# Design review: a minibinder against a pentatricopeptide repeat protein

The surface covered by the starting binder lay near the N-terminus of the target, a pentatricopeptide repeat-containing protein from Pentapetalae. It was largely helical, with aromatic side chains flanked by polar and acidic ones. All structures and outcomes here were computed, and remain plausible predictions untested by experiment.

Target sequence: MLLTEQFSNDYISSLCKQNMYNEALVAFDFLQNNTNFRIRPSTYAGLISACSSLRSLQLGRKVHDHILLSKCQPDVILQNHILNTYGKCGSLEDARMVFDEMPQRNVVSWTAMIARCSQNGPENECD

Starting binder, 94 residues: NKLEELKKKLLKLLKKEKDEERRYLIIFMWIIVELIEQAVEENPKEKDEKIKKFYENAFTFLKKMLKRLSKEGDTKEIKEIKKLLKEAEKEVIN

Co-folded model of the target and the binder:
Amino acid sequence: MLLTEQFSNDYISSLCKQNMYNEALVAFDFLQNNTNFRIRPSTYAGLISACSSLRSLQLGRKVHDHILLSKCQPDVILQNHILNTYGKCGSLEDARMVFDEMPQRNVVSWTAMIARCSQNGPENECD
Amino acid sequence: NKLEELKKKLLKLLKKEKDEERRYLIIFMWIIVELIEQAVEENPKEKDEKIKKFYENAFTFLKKMLKRLSKEGDTKEIKEIKKLLKEAEKEVIN
Repeated sequence: MLLTEQFSNDYISSLCKQNMYNEALVAFDFLQNNTNFRIRPSTYAGLISACSSLRSLQLGRKVHDHILLSKCQPDVILQNHILNTYGKCGSLEDARMVFDEMPQRNVVSWTAMIARCSQNGPENECD
Repeated sequence: NKLEELKKKLLKLLKKEKDEERRYLIIFMWIIVELIEQAVEENPKEKDEKIKKFYENAFTFLKKMLKRLSKEGDTKEIKEIKKLLKEAEKEVIN
């Protein structure tokens, strides 16, 4: 049981490394709906990066919601991945919400917010 | 039973497979079959809607994974696994 949980995380991570993002998210969805397997923070990071690469706000929100419902406490690194994904998906509102709720911010967090505001052109509004 | 036979065939395929990506896929398929077998043993009354839905989802997922495994063509071993998967699905769901 513990070994199968560990391998399932490794499988998803392997798919992400191979740029097989849709397959990784389908496997994630199956595991979450049909097993009690826990997802590691590093696997969540891979999944959220997959959503960024797909530019899918809907999938990014789904993975983010699962992170919040899990007992995984995202560190600054994972939270920066979430922030970057929302930025790449074009949702300043979601990105701002993540940024405002971060208990710790580093220069990477601030740089990502500034870069996203610059990417959105004349309608960007950075505080 | 057909689930045990399916697991044995997946392990035989794994022993011959050298490609790392395909090895991961075969192992994950084996894990899904193990989960089905475990559910059958723990839930002998197959009329529970949650368990029936689990079986349907698991077999559907296995079929998708097998389709990916056979992308470069059907070997004899893959054809045997396809047949076993259909037979196992009938035994578990029906």

The binder's second helix lay against target F7, Y11 and their neighbors, while its third covered target E23, V26, F30 and N34. Each design was made from, and compared with, the best one so far, called the parent. Mutations always refer to the binder.

## 1. K64→R

Binder K64, in helix 3, had no stable contact with the target. With K64→R, predicted binding improved greatly, and this design became the parent. The arginine formed a salt bridge with target E23 and rested against V26, while binder R68 gained its own bridge to E23. Arginine's longer reach and broad charged group probably engaged the carboxylate more readily than lysine could.

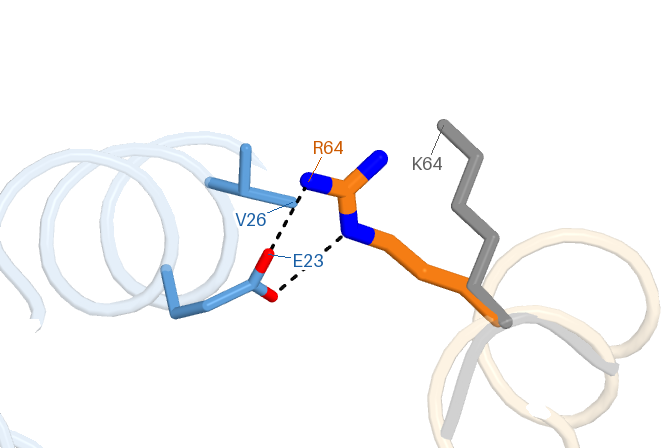
K64→R, with the old side chain in gray, the new one in orange, and target E23 and V26 in blue. The close-ups each come from a single predicted structure, whose polar contacts are dashed; the description keeps to bonds found in a majority of the models.

## 2. I27→V/F28→Y/F54→R

In helix 2, binder I27 touched target F7, and F28 sat against target S8, Y11 and L31. In helix 3, F54 met target N34. Following these mutations, predicted binding was sharply reduced, and the parent was kept. The binder could not be placed reliably. A hydroxyl at 28 or a charge at 54 may have disturbed packing, but their effects were not separated.

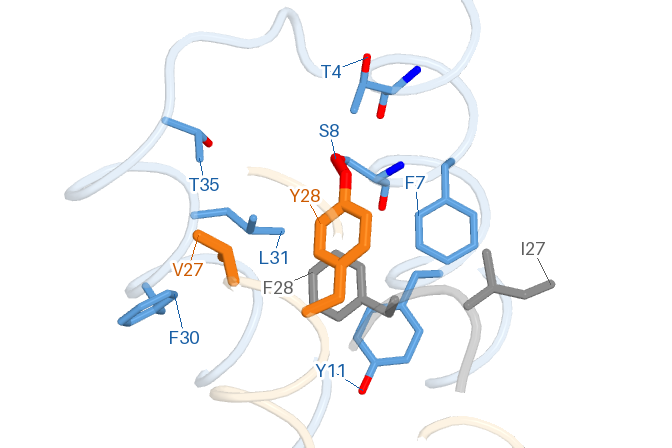
F28→Y and I27→V, with target residues including F7, Y11, F30 and L31.

## 3. Q38→L/R68→A

Binder Q38, in helix 2, only grazed target M1, whereas R68, in helix 3, hydrogen-bonded to target Y11 and paired with E23. The effect on modelled binding was strongly detrimental, and the pair was dropped. No dependable arrangement emerged. Alanine can make neither of arginine's polar interactions, so R68→A was the likelier cause, although it was not tested alone.

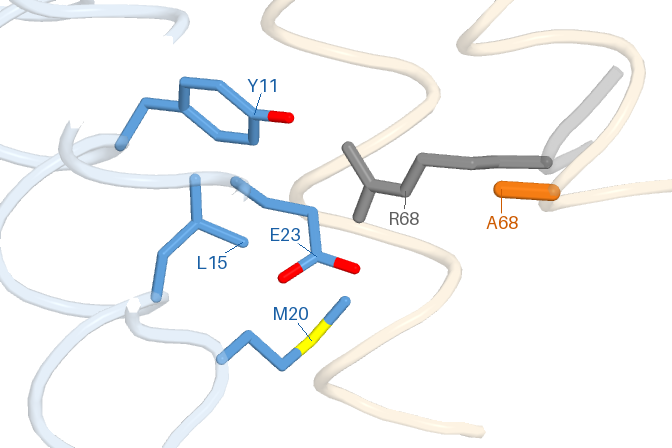
R68→A beside target Y11, L15, M20 and E23.

## 4. L25→Y/F28→V/F54→Y

Binder L25, in helix 2, brushed target Y11, F28 lay against target S8, Y11 and L31, and F54 touched target N34. The variant looked like a much worse binder than the parent in the prediction and was discarded. The binder shifted: Y25 had no consistent partner, V28 met target V26, and Y54 met target L2, F30, N34 and T35. Losing the ring at 28 may have helped unseat it.

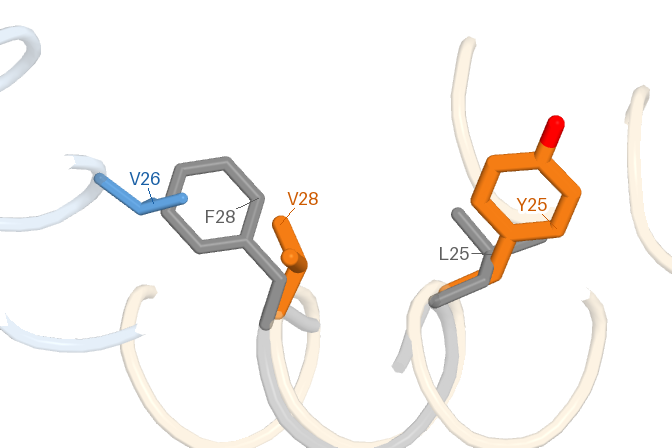
F28→V and L25→Y with target V26, the old binder superimposed on the new pose.

## 5. Y24→V

Binder Y24, in helix 2, spread across target F7, D10, Y11 and S14. Y24→V was expected to weaken binding greatly and was not retained. Valine reached only F7 and Y11. Elsewhere, binder N57 lost its hold on target N34, and R68 its salt bridge to target E23. In this parent, the smaller side chain may have altered how both helices sat.

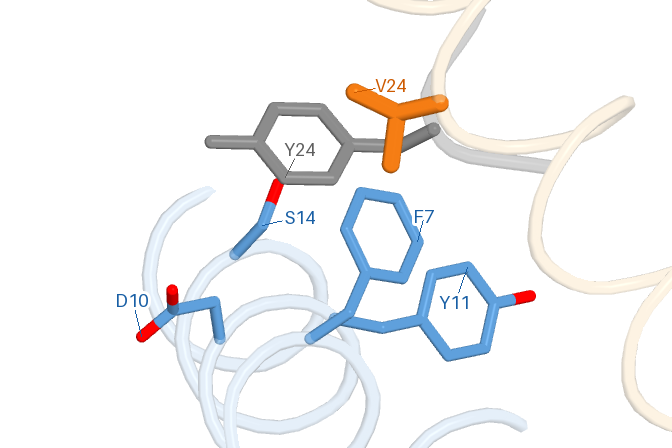
Y24→V against target F7, D10, Y11 and S14.

## 6. F54→M

Binder F54 rested on target N34. With F54→M, predicted binding suffered badly, and the parent stood. Methionine scarcely reached N34, and binder N57 lost both its hydrogen bond and its packing there. In this setting, a flexible chain apparently supported that edge of the interface less well than a flat ring.

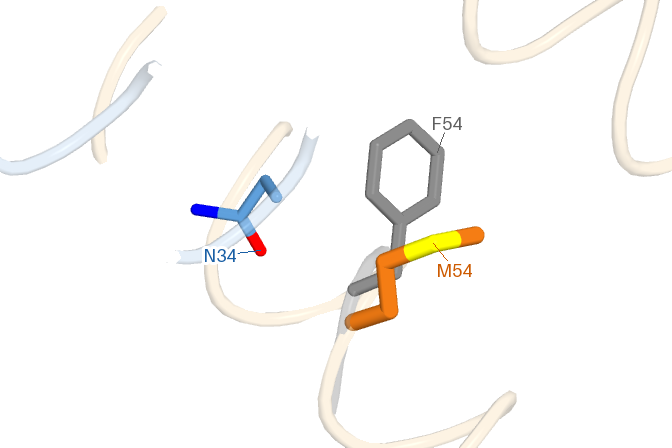
F54→M next to target N34.

## 7. I31→V/F54→M/G73→V

Binder I31, in helix 2, touched target T4 and F7, F54 met target N34, and the loop residue G73 had no lasting target contact. Following these mutations, predicted binding was enhanced, and all three were carried forward.

V31 kept the same partners, M54 settled against target N34, and V73 stayed off the interface. Binder L25 and L35 gained contact with target Y11 and T35 respectively, while Y24 left target F7 and N57 left target N34. Since F54→M had been harmful alone, its companions apparently compensated, perhaps because the smaller V31 let the helices settle differently.

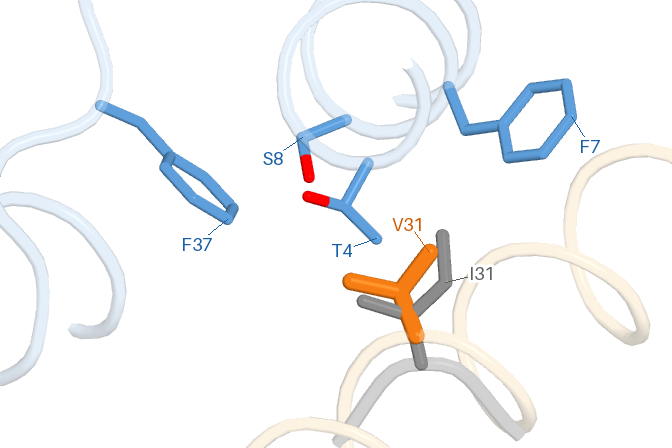
I31→V among target T4, F7, S8 and F37.

## 8. Y24→H/F61→L

Binder Y24 now touched target D10 and S14, while F61, in helix 3, covered target V26, A27 and F30. The effect of the pair on computed binding was favorable, making this the new parent. H24 lay against target Y11 and S14, L61 kept only target F30, and binder F28 additionally reached target A27. Slimmer side chains may have let F28 nestle closer, though neither mutation could be credited separately.

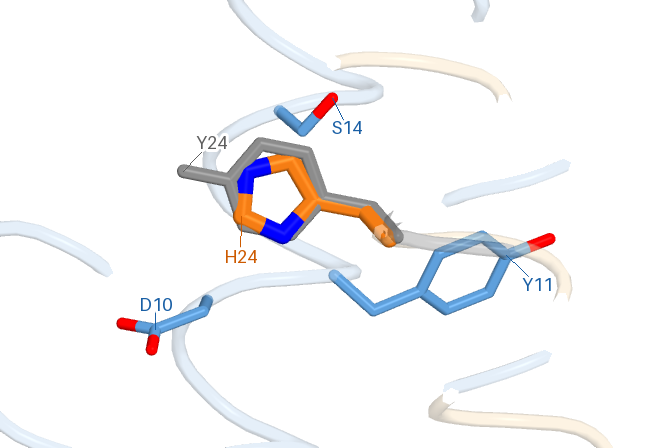
Y24→H with target D10, Y11 and S14.

## 9. L35→V/A58→M/L61→Y

Binder L35, in helix 2, touched target T35, while A58 and L61, in helix 3, shared target F30. As modelled, the variant looked neither a better nor a worse binder than the parent, which was kept. All three new side chains met F30, with V35 also touching target T35, M58 target N34, and Y61 target V26. Binder H24, M54 and N57 lost contact with target Y11, N34 and F30 respectively, possibly cancelling those gains.

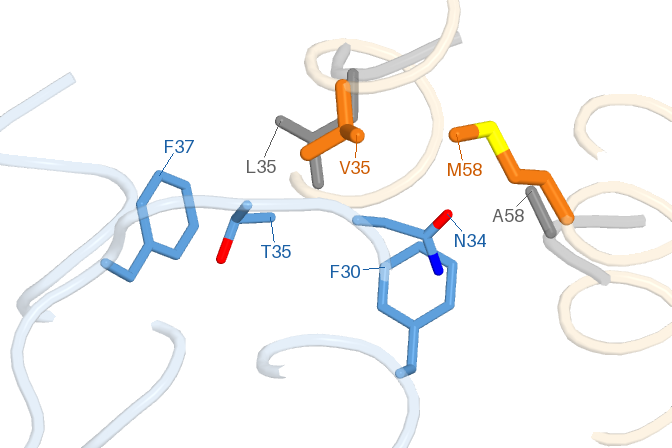
L35→V and A58→M near target F30, N34, T35 and F37.

## 10. H24→T/I27→M

Binder H24 lay against target Y11 and S14, and I27 against target F7. These mutations were expected to leave binding about as it was and were not adopted. T24 hydrogen-bonded to S14 but gave up Y11. M27 stayed on F7, joined by binder W30, while R64 slipped off target V26. A small polar residue at 24 and another hydrophobic one at 27 seemed an even trade.

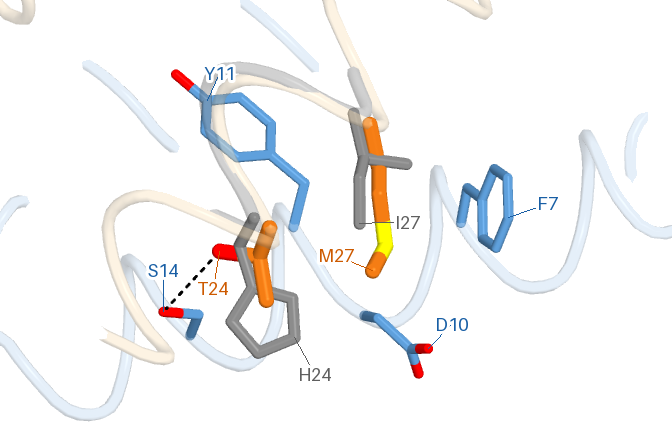
H24→T and I27→M with target F7, D10, Y11 and S14.

## 11. F28→N/L61→F/R68→L

Binder F28 contacted target S8, Y11, A27 and L31, L61 touched target F30, and R68 linked target Y11 and E23. Predicted binding suffered severely with these mutations, and the parent remained. The binder moved to the target's C-terminal region, where N28 hydrogen-bonded to target N120 and the backbone of C117, F61 met target I114 and S118, and L68 found no regular partner. Removing both the ring and the arginine around Y11 probably undermined the original site.

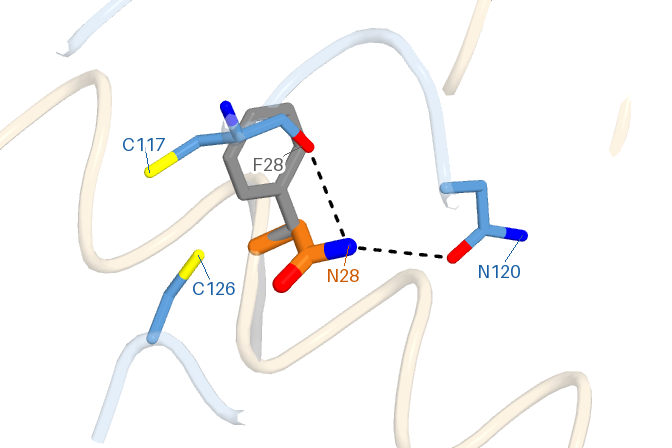
F28→N with target C117, N120 and C126, the old binder overlaid on the new pose.

## 12. E21→D/F28→L/N57→E

Binder E21, in helix 2, touched target Q18, F28 sat among target S8, Y11, A27 and L31, and N57, in helix 3, met target F30. Following these mutations, computed binding was greatly reduced, and none was kept. The placement was too uncertain to read contacts. Leucine may have underfilled the ring's space, or glutamate may have been poorly suited beside the nonpolar F30.

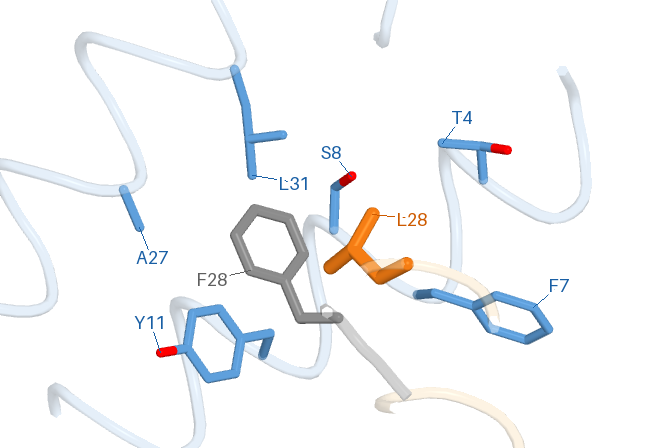
F28→L amid target residues including S8, Y11, A27 and L31.

## 13. E21→D/H24→V/L25→Q

Along helix 2, binder E21 met target Q18, H24 met target Y11 and S14, and L25 also touched Y11. The effect on predicted binding was roughly neutral, so the parent was unchanged. D21 kept Q18 and hydrogen-bonded to S14, V24 touched target D10 and Y11, and Q25 stayed on Y11. Binder F28 and R68 lost packing against target A27 and E23 respectively. Valine at 24 was tolerated here, unlike in design 5, perhaps because D21 took over at S14.

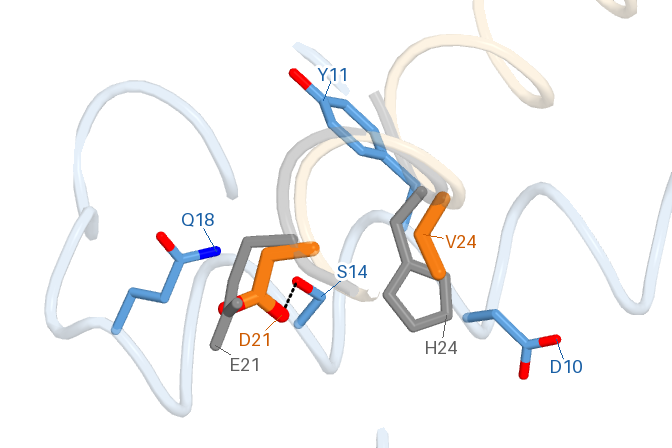
H24→V and E21→D beside target D10, Y11, S14 and Q18.

## 14. L35→F/N57→E/L61→Q

Binder L35 touched target T35, while N57 and L61 both leaned on target F30. The modelled variant looked like a far poorer binder than the parent and was set aside. It yielded no trustworthy pose. Charged and polar groups around F30, or crowding by the ring at 35, could have been responsible.

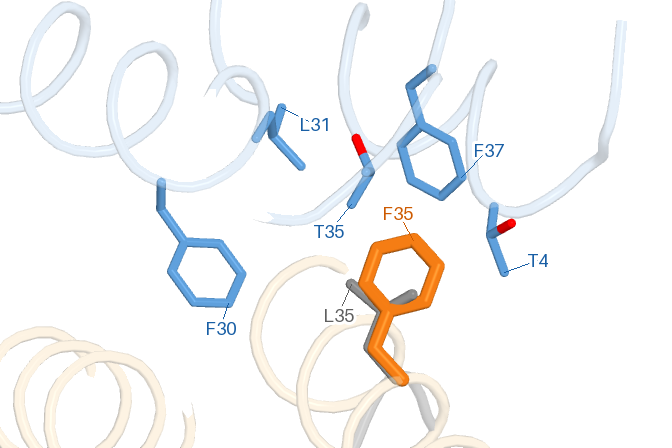
L35→F with target residues including F30, T35 and F37, the variant overlaid on the parent's pose.

## 15. V31→N/R64→Y

Binder V31 lay against target T4 and F7, and R64 paired with target E23 while touching V26. These mutations were expected to weaken binding substantially and were dropped. No reliable complex was obtained. Tyrosine could not replace the salt bridge, and asparagine would have put an amide beside F7, so either may have contributed.

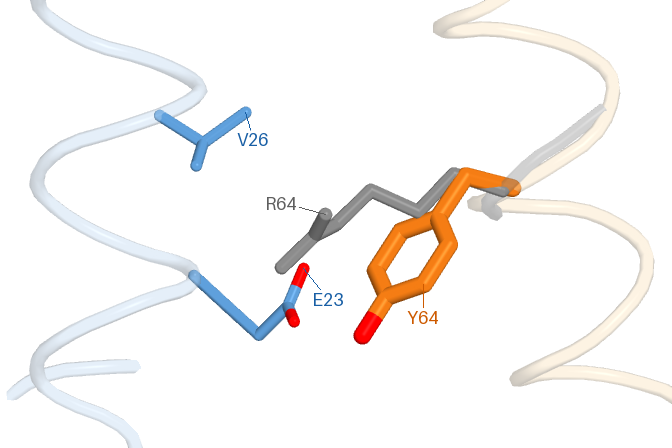
R64→Y near target E23 and V26, the variant superimposed on the parent's pose.

## 16. R64→E

In the parent, binder R64 formed a salt bridge with target E23 and rested on V26. With R64→E, predicted binding suffered greatly, and the parent was retained. The binder had no well-defined position. Reversing the charge probably turned attraction to E23 into repulsion, consistent with the gain from arginine in design 1.

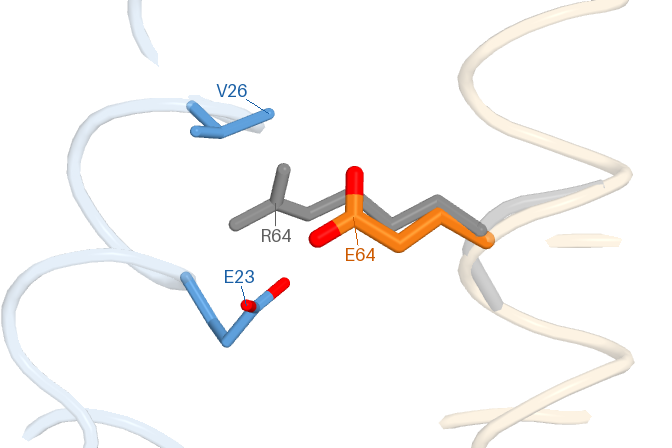
R64→E near target E23 and V26, the variant placed in the parent's pose.

## The best design and what the target favored

Design 8 was the best overall, carrying Y24→H/I31→V/F54→M/F61→L/K64→R/G73→V. It was predicted to bind far better than the starting binder, with a confidently modelled interface.

Final sequence: NKLEELKKKLLKLLKKEKDEERRHLIIFMWVIVELIEQAVEENPKEKDEKIKKMYENAFTLLKRMLKRLSKEVDTKEIKEIKKLLKEAEKEVIN

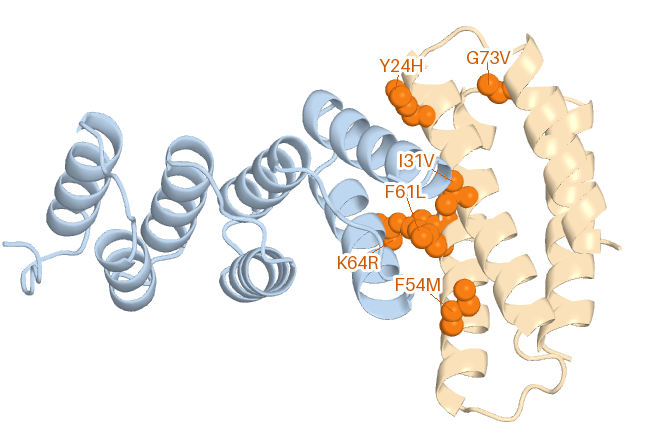
The final complex, with the target in pale blue, the binder in pale orange, and side chains that differ from the start as orange spheres.

The predictions favored a hydrophobic center built around binder F28, which met target S8, Y11, A27 and L31. Around it, binder I27 and V31 covered target F7, L25 and M65 met target Y11, and I32, A58 and L61 covered target F30. Alongside, they favored arginines at binder 64 and 68 facing target E23, with R68 also hydrogen-bonding to target Y11. The evidence was cleanest at 64. Every replacement of F28 or R68 fared much worse, but always in the company of other mutations.

Binder positions 21, 25, 27, 35 and 58 accepted some substitutions, and 61 accommodated leucine or an aromatic ring. Positions 24 and 54 depended on context, since valine and methionine respectively were harmful alone but tolerated in combinations. The predictions argued against an acid at 64 and, less directly, against glutamate at 57 or amides at 31 and 61. Above all, they favored keeping phenylalanine at 28, nonpolar cover over the target's rings, and both arginines beside target E23.